Student: The target is a bacterial transcriptional regulator of the Rha family. Its sequence is: MTKQRQPQKARLIRLIKIAQRELGMDDETYRAILMKTGNKDSSTKLTVSELERVLEHMKKCGFKVVPKSKKIGKMTMANDEQSKMIRGLWLELHRLGAVKNPSEYSLSRYVKRITGNDLLQWTTSEQKSKTIETLKKWLDRVNRERKND

The binder is a nanobody that starts as: QVQLVESGGGLVQAGGSLRLSCAASERIDSFDGLGWFRQAPGKEREFVAAINRADDSLDYADSVKGRFTISRDNNKNTISLQMNSLKPEDTAVYYCAALDEPGFVGRARYYDHWGQGTQVTVSS

Here is the predicted structure of the unmutated complex.
């Protein structure tokens, strides 16, 4: 296929990378979508039509293409009381050194391992409660260790 | 029962390199932490390096930072420790370990499964 000023392809790749970051999608999930869509391990290897299908998947996951003049440059984060507690426990584990990477992306990967959901805002109240209990048990173990030291 | 088997230990001169490998009887993806510890004669077991799967971070003891690299290979189901610029004080039995639940990956008592160890001896 002849390369001819590929602003469309480059734009699609950029949007997909932005979507991955804003959705908190880990690299494993991202690569699985690429493999399912075009049997490739890199977005630069996909065709324009395949990239469009990846972007449509991202939109179904909640990604919104925002015009530059309306800067909502980050993912809508869950803001209920359970989600606030989950973030607080994650940050406390970070403060104590048990979590090295405190980002929302890193938290979303942890939540996915517990609940199966890619994003905290997609988790049910029951799943959030389970996540809270898991994080509290982790924090209790860390605090006991520090107390014995 | 989870089994961890280390290999790659031996005798090496100071400044040399060794690569340790750890084969697991179960998928390494199922553990929340994967680590290497070492114990010299007459000393307490000490942390060397770990993979924290909860946040995808790597952690290293200060004494090995920049010289040692921990890695995993999900296809071969192995954890590796590349050891470069070895010093006599690196002489120890090196243990591979795995952690079932999230904890403090730098603390030996959080780890549930341990290998039998492989001897590394660094001569001056």
């Amino acid at each position: 296929m002849t390369k001819q000023r590929q602003p469309q392809k480059a734009r699609l790749i950029r949007l997909i990378k932005i979507a991955q970051r804003e959705l908190g999608m880990d690299d494993e999930t991202y690569r699985a979508i690429l493999m399912k869509t075009g049997n490739k391990d890199s977005s630069t290897k996909l065709t324009v039509s395949e990239l469009e299908r990846v972007l449509e998947h991202m939109k179904k996951c909640g990604f919104k293409v925002v015009p530059k003049s309306k800067k909502i440059g980050k993912m809508t984060m869950a803001n209920d009381e359970q989600s606030k507690m989950i973030r607080g426990l994650w940050l406390e584990l970070h403060r104590l050194g048990a979590v090295k990477n405190p980002s929302e992306y890193s938290l979303s990967r942890y939540v996915k391992r517990i609940t199966g959901n890619d994003l905290l805002q997609w988790t049910t109240s029951e799943q959030k409660s389970k996540t809270i209990e898991t994080l509290k048990k982790w924090l209790d173990r860390v605090n006991r260790e520090r107390k014995n030291d | 029962q989870v089994q961890l088997v280390e290999s790659g230990g031996g005798l090496v001169q100071a400044g040399g390199s060794l690569r340790l490998s750890c084969a697991a009887s179960e998928r390494i993806d199922s553990f929340d932490g994967l680590g290497w510890f070492r114990q010299a004669p007459g000393k307490e077991r000490e942390f060397v390096a770990a993979i924290n799967r909860a946040d995808d971070s790597l952690d290293y003891a200060d004494s090995v930072k920049g010289r040692f690299t921990i890695s995993r290979d999900n296809n071969k189901n192995t954890i590796s420790l590349q050891m470069n610029s070895l010093k006599p004080e690196d002489t120890a039995v090196y243990y591979c370990a795995a952690l079932d639940e999230p904890g403090f990956v730098g603390r030996a008592r959080y780890y549930d499964h341990w290998g039998q160890g492989t001897q590394v001896t660094v001569s001056s």

What is the site like?

Tutor: It spans helices and loops, mixing basic and hydrophobic residues. All structures and binding outcomes here are computed predictions, not measurements.

Student: What does the binder substitution Arg107Asn do in CDR3?

Tutor: It is inferior by the score to the starting design, our reference until something improves on it. Neither docks reliably, so contacts cannot say why.

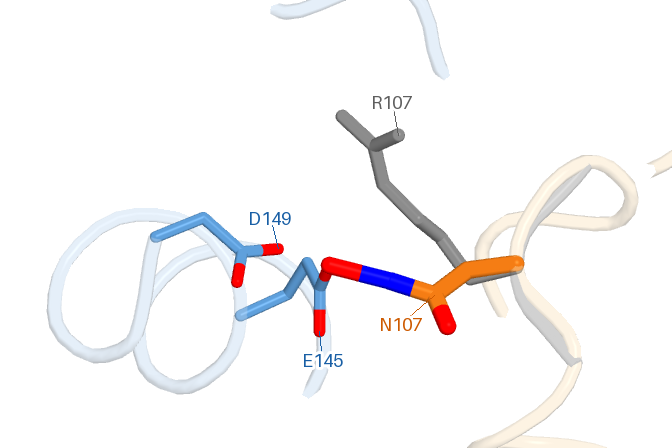
Arg107Asn near target Glu145 and Asp149, old binder overlaid on the new pose, with the old side chain gray, the new orange and target residues blue. These views use one predicted model apiece and draw its polar contacts as dashes; the text follows the consensus of the predictions, so the two can differ.

Student: And Arg53Trp in CDR2 with Pro102Ala in CDR3?

Tutor: The model rates binding less likely. The placement remains too uncertain to interpret.

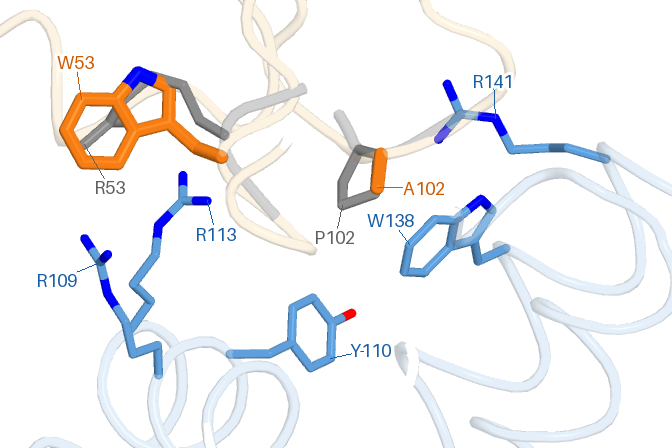
Arg53Trp and Pro102Ala, with target Arg113, Trp138 and Arg141.

Student: What about Ala54Trp in CDR2 with Tyr110Arg in CDR3?

Tutor: This pair is also inferior by the score, with no dependable interface to examine.

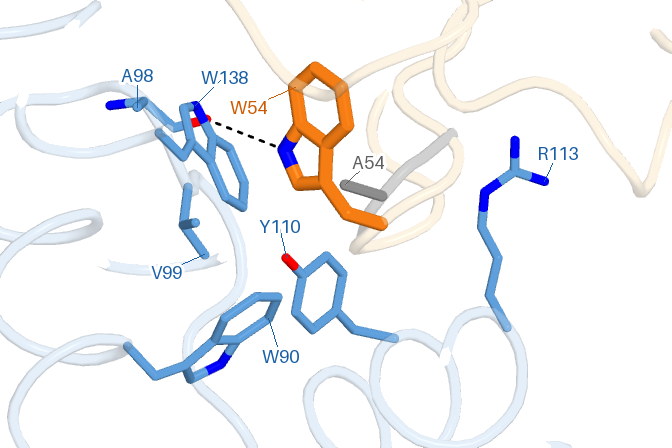
Ala54Trp, with target Trp90, Tyr110 and Trp138.

Student: And Asn52Phe in CDR2 with Arg109Ile in CDR3?

Tutor: It is less likely to bind, by the model. These hydrophobic side chains leave the pose unsettled, and the reference stands.

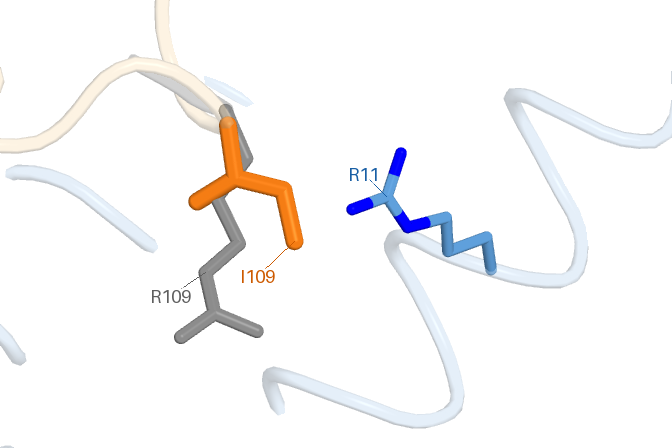
Arg109Ile, with target Arg11, old binder overlaid on the new pose.

Student: How about Ala54Met in CDR2 with Glu101Arg in CDR3?

Tutor: This step is superior by the score and becomes the reference. A credible pose appears: Met54 rests against target Tyr110 and Trp138, while Arg101 lies along target Arg141 and makes a backbone hydrogen bond to it, despite their like charges. Flexible, nonpolar methionine plausibly suits those aromatic rings, but neither substitution can be credited alone.

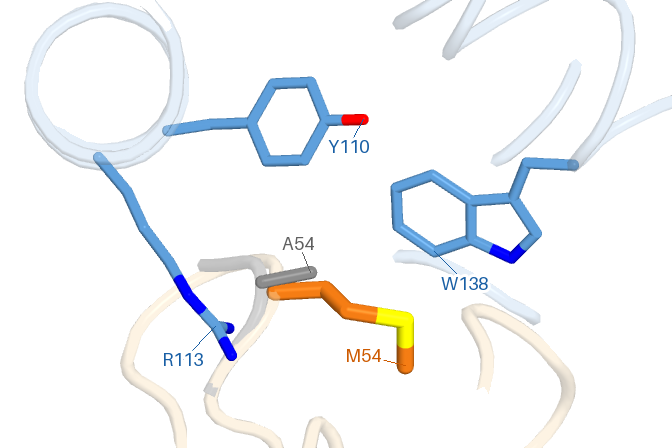
Ala54Met, with target Tyr110, Arg113 and Trp138, old binder overlaid on the new pose.

Student: From there, what do Arg53Tyr and Tyr110Arg do?

Tutor: The model makes binding far less likely, and the pose becomes unreliable. In the reference, Arg53's backbone bonds to target Arg113, while binder Tyr110 contacts target Arg141 and Glu145. Arginine at 110 may be repelled by Arg141, though it is never tested alone.

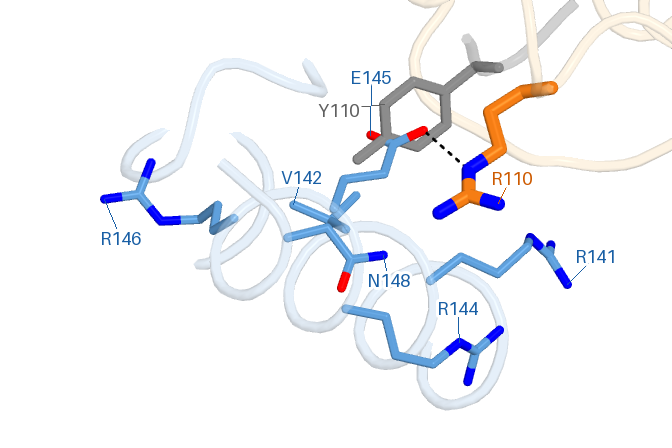
Tyr110Arg, with target Arg141, Arg144 and Glu145.

Student: And Asn52Thr with Leu58Thr, both in CDR2?

Tutor: That is far inferior by the score. Asn52 hydrogen-bonds to the backbone of target Ala98, and Leu58's backbone to target Lys100. Short, branched threonine may disturb that arrangement, but the variant has no trustworthy pose to check.

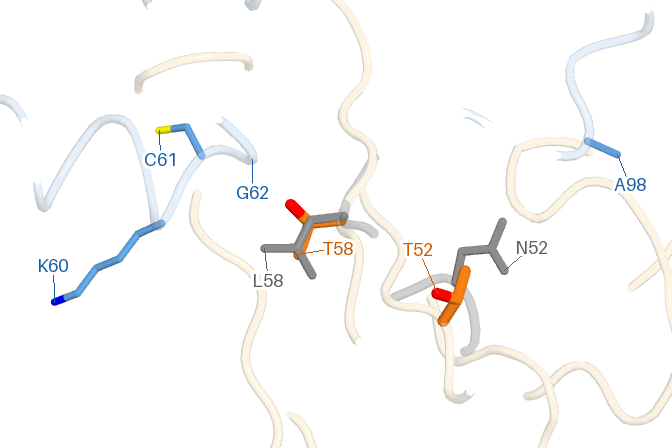
Asn52Thr and Leu58Thr overlaid on the earlier pose, with target Lys60, Gly62 and Ala98.

Student: What about Asp55Leu and Asp56Trp in the same loop?

Tutor: Binding is far less likely, by the model, and the placement is uncertain. Asp55 hydrogen-bonds to the backbones of target Lys100 and Asn101, and Asp56 forms a salt bridge with target Arg109. Removing both acids probably costs polar contacts suited to this basic surface.

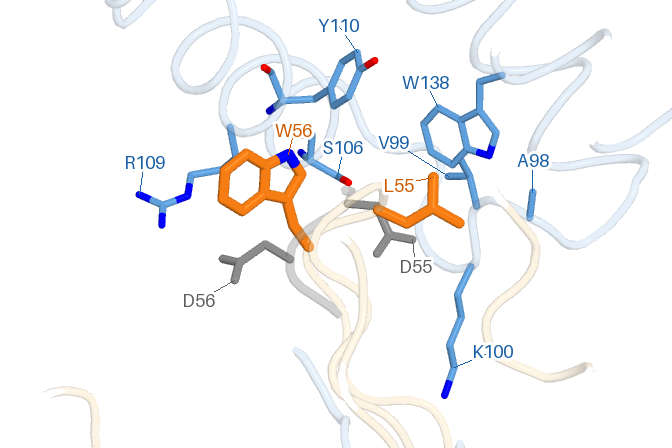
Asp55Leu and Asp56Trp overlaid on the earlier pose, with target Lys100, Ser106 and Arg109.

Student: And Asp56Glu with Pro102Asp?

Tutor: The pair is inferior by the score and lacks a clear pose. Glutamate keeps the charge that pairs with target Arg109 but lengthens its reach. Pro102 sits against target Trp138, where a charged aspartate may be unwelcome.

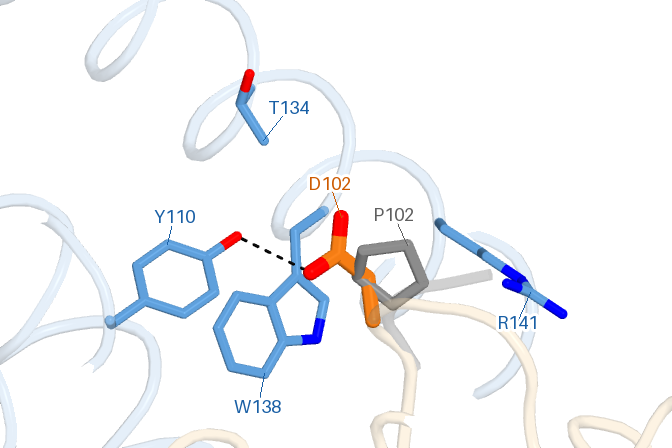
Pro102Asp, with target Tyr110, Trp138 and Arg141.

Student: What happens with Arg101Leu and Arg107Trp in CDR3?

Tutor: By the model, it is far less likely to bind, with no settled placement. Leucine removes the like charge beside target Arg141, but tryptophan cannot reproduce Arg107's salt bridge to target Asp149. That loss may outweigh any relief, or Arg101's own packing may matter.

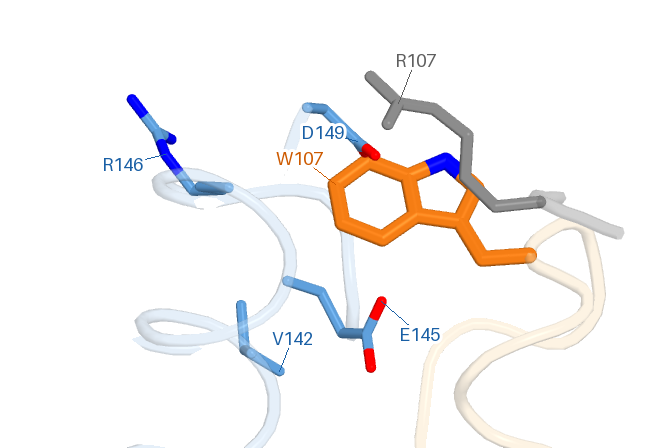
Arg107Trp, with target Glu145, Arg146 and Asp149.

Student: And Arg53Leu in CDR2 with Gly103Met in CDR3?

Tutor: This is superior by the score, and both join the reference. Leu53 only grazes target Arg113, but removes a positive charge beside it. Where Gly103 offers a backbone bond to target Trp138, Met103 spreads over target Arg141, Val142 and Glu145. Packing also grows at binder Met54, Leu58 and Phe104, although Asp55 and Arg101 lose hydrogen bonds. Less repulsion, more packing or both could explain the gain.

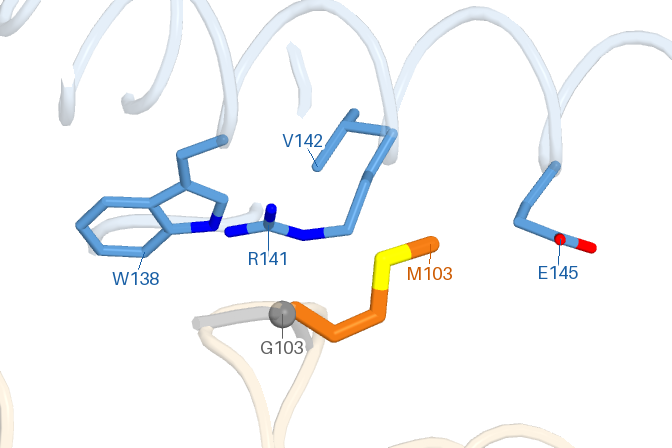
Gly103Met, with target Trp138, Arg141, Val142 and Glu145.

Student: What does Pro102Tyr do alone?

Tutor: It is far inferior by the score. Tyrosine keeps proline's contacts with target Trp138 and Arg141 and adds a hydrogen bond to the backbone of target Ala98. However, binder Asn52 loses its bond to that backbone, and Leu58 and Met103 lose some packing. The large ring may displace its neighbours, or the loop may need proline's rigidity.

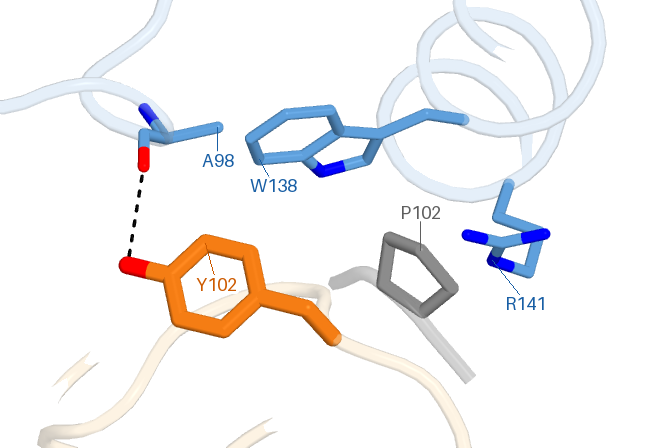
Pro102Tyr, with target Ala98, Trp138 and Arg141.

Student: And Asp32Glu in CDR1?

Tutor: The model finds binding less likely. Either acid forms a salt bridge with target Arg113, but Met54 loses contact with that arginine, even as Asp55 regains hydrogen bonds. The longer acid perhaps shifts Arg113.

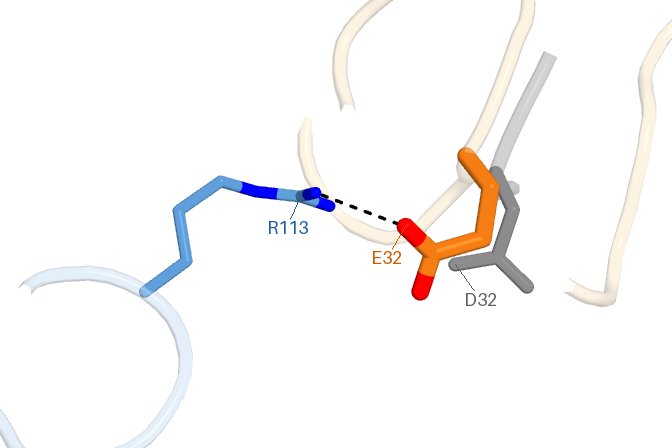
Asp32Glu, with target Arg113.

Student: How does Phe104Ile in CDR3 fare?

Tutor: It is far superior by the score and becomes the reference. Both side chains contact target Gly97, Ala98 and Val142, but now Met103's backbone bonds to target Trp138. The smaller isoleucine may let the loop seat better, though so modest a change in contacts hardly explains the size of the gain.

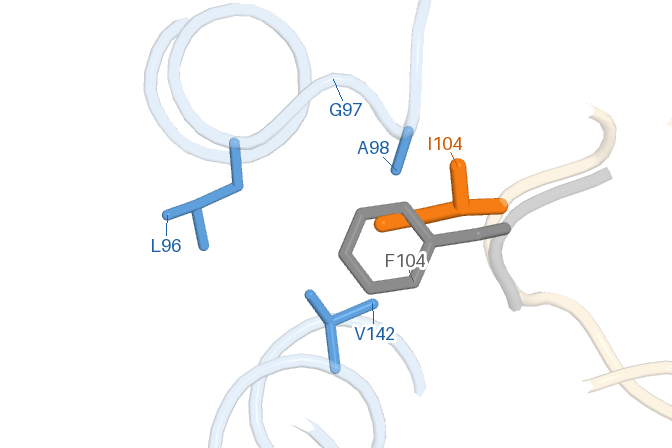
Phe104Ile, with target Gly97, Ala98 and Val142.

Student: What about Phe31Tyr in CDR1 with Asn52Gly?

Tutor: That step is inferior by the score. Position 31 keeps its backbone bond to target Arg113, but glycine loses the bond to target Ala98. Neighbouring CDR2 contacts rearrange, with Leu58 releasing target Lys100. Asn52 may help organize this loop, though its effect is not isolated.

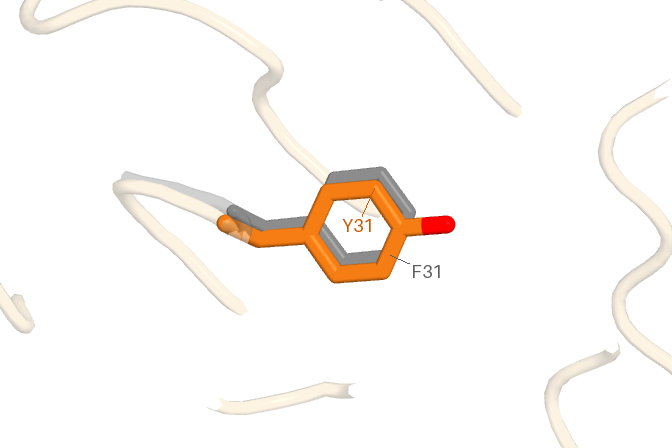
Phe31Tyr, with no target residue near enough to draw.

Student: And Ser30Leu in CDR1 with Met54Phe?

Tutor: Binding becomes far less likely, by the model. Position 30 only brushes target Arg113 either way. Phe54 still meets target Tyr110 and Trp138, adding a backbone bond to the former, but leaves Arg113. Binder Asn52 and Ile104 also lose contacts, suggesting that the rigid ring fits less well than methionine.

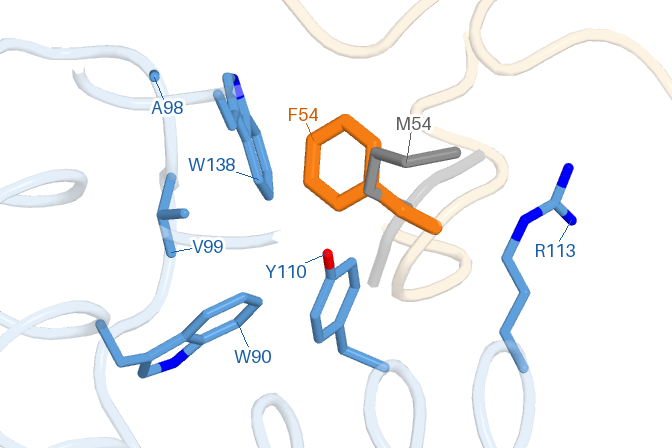
Met54Phe, with target Tyr110, Arg113 and Trp138.

Student: What does the binder's Tyr110Met do?

Tutor: It is about level by the score, so the reference stays. Methionine lies against target Glu145 as tyrosine does, while Met103 loses touch with target Val142. The ring seems dispensable here.

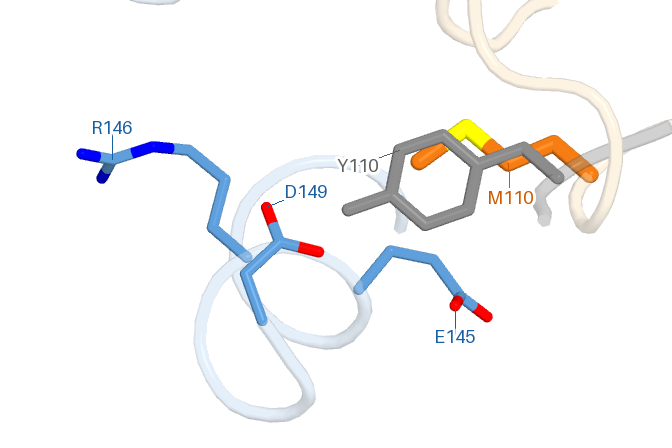
Tyr110Met, with target Glu145, Arg146 and Asp149.

Student: Which design is best overall?

Tutor: The one carrying Arg53Leu, Ala54Met, Glu101Arg, Gly103Met and Phe104Ile. It is far superior to the start by the score, with a confidently predicted interface. Its sequence is: QVQLVESGGGLVQAGGSLRLSCAASERIDSFDGLGWFRQAPGKEREFVAAINLMDDSLDYADSVKGRFTISRDNNKNTISLQMNSLKPEDTAVYYCAALDRPMIVGRARYYDHWGQGTQVTVSS

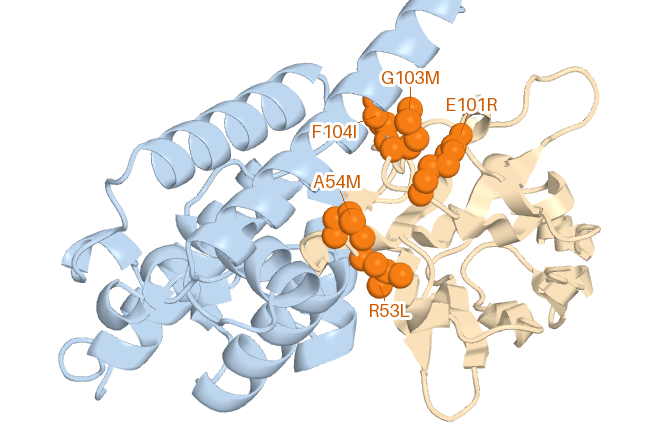
The whole final complex, target pale blue and binder pale orange, with side chains that differ from the start as orange spheres.

Student: So what does this target want from a binder?

Tutor: The predictions favor moderately sized nonpolar side chains in CDR2 and CDR3. Flexible Met54 meets target Tyr110, Arg113 and Trp138, and Pro102 shares that tryptophan. Met103 covers target Arg141, Val142 and Glu145, while Ile104, the clearest single gain, fits against target Gly97, Ala98 and Val142.

Around them, the predictions favor keeping short polar residues: Asp32 for target Arg113, Asn52 for the backbone of target Ala98, and Asp55 for target Ser106. A CDR3 arginine, Arg109 in the best design, pairs with target Asp149. Framework Tyr60, Gly66 and Thr69 extend the interface to target His57, Lys60 and Cys61, though no step tests them.

The predictions argue against aromatic rings at binder positions 102 and 104, and against lengthening Asp32. More tentatively, because those substitutions come in pairs, they disfavor aromatics at 54, arginine at 110, and replacing both Asp55 and Asp56 with hydrophobic residues.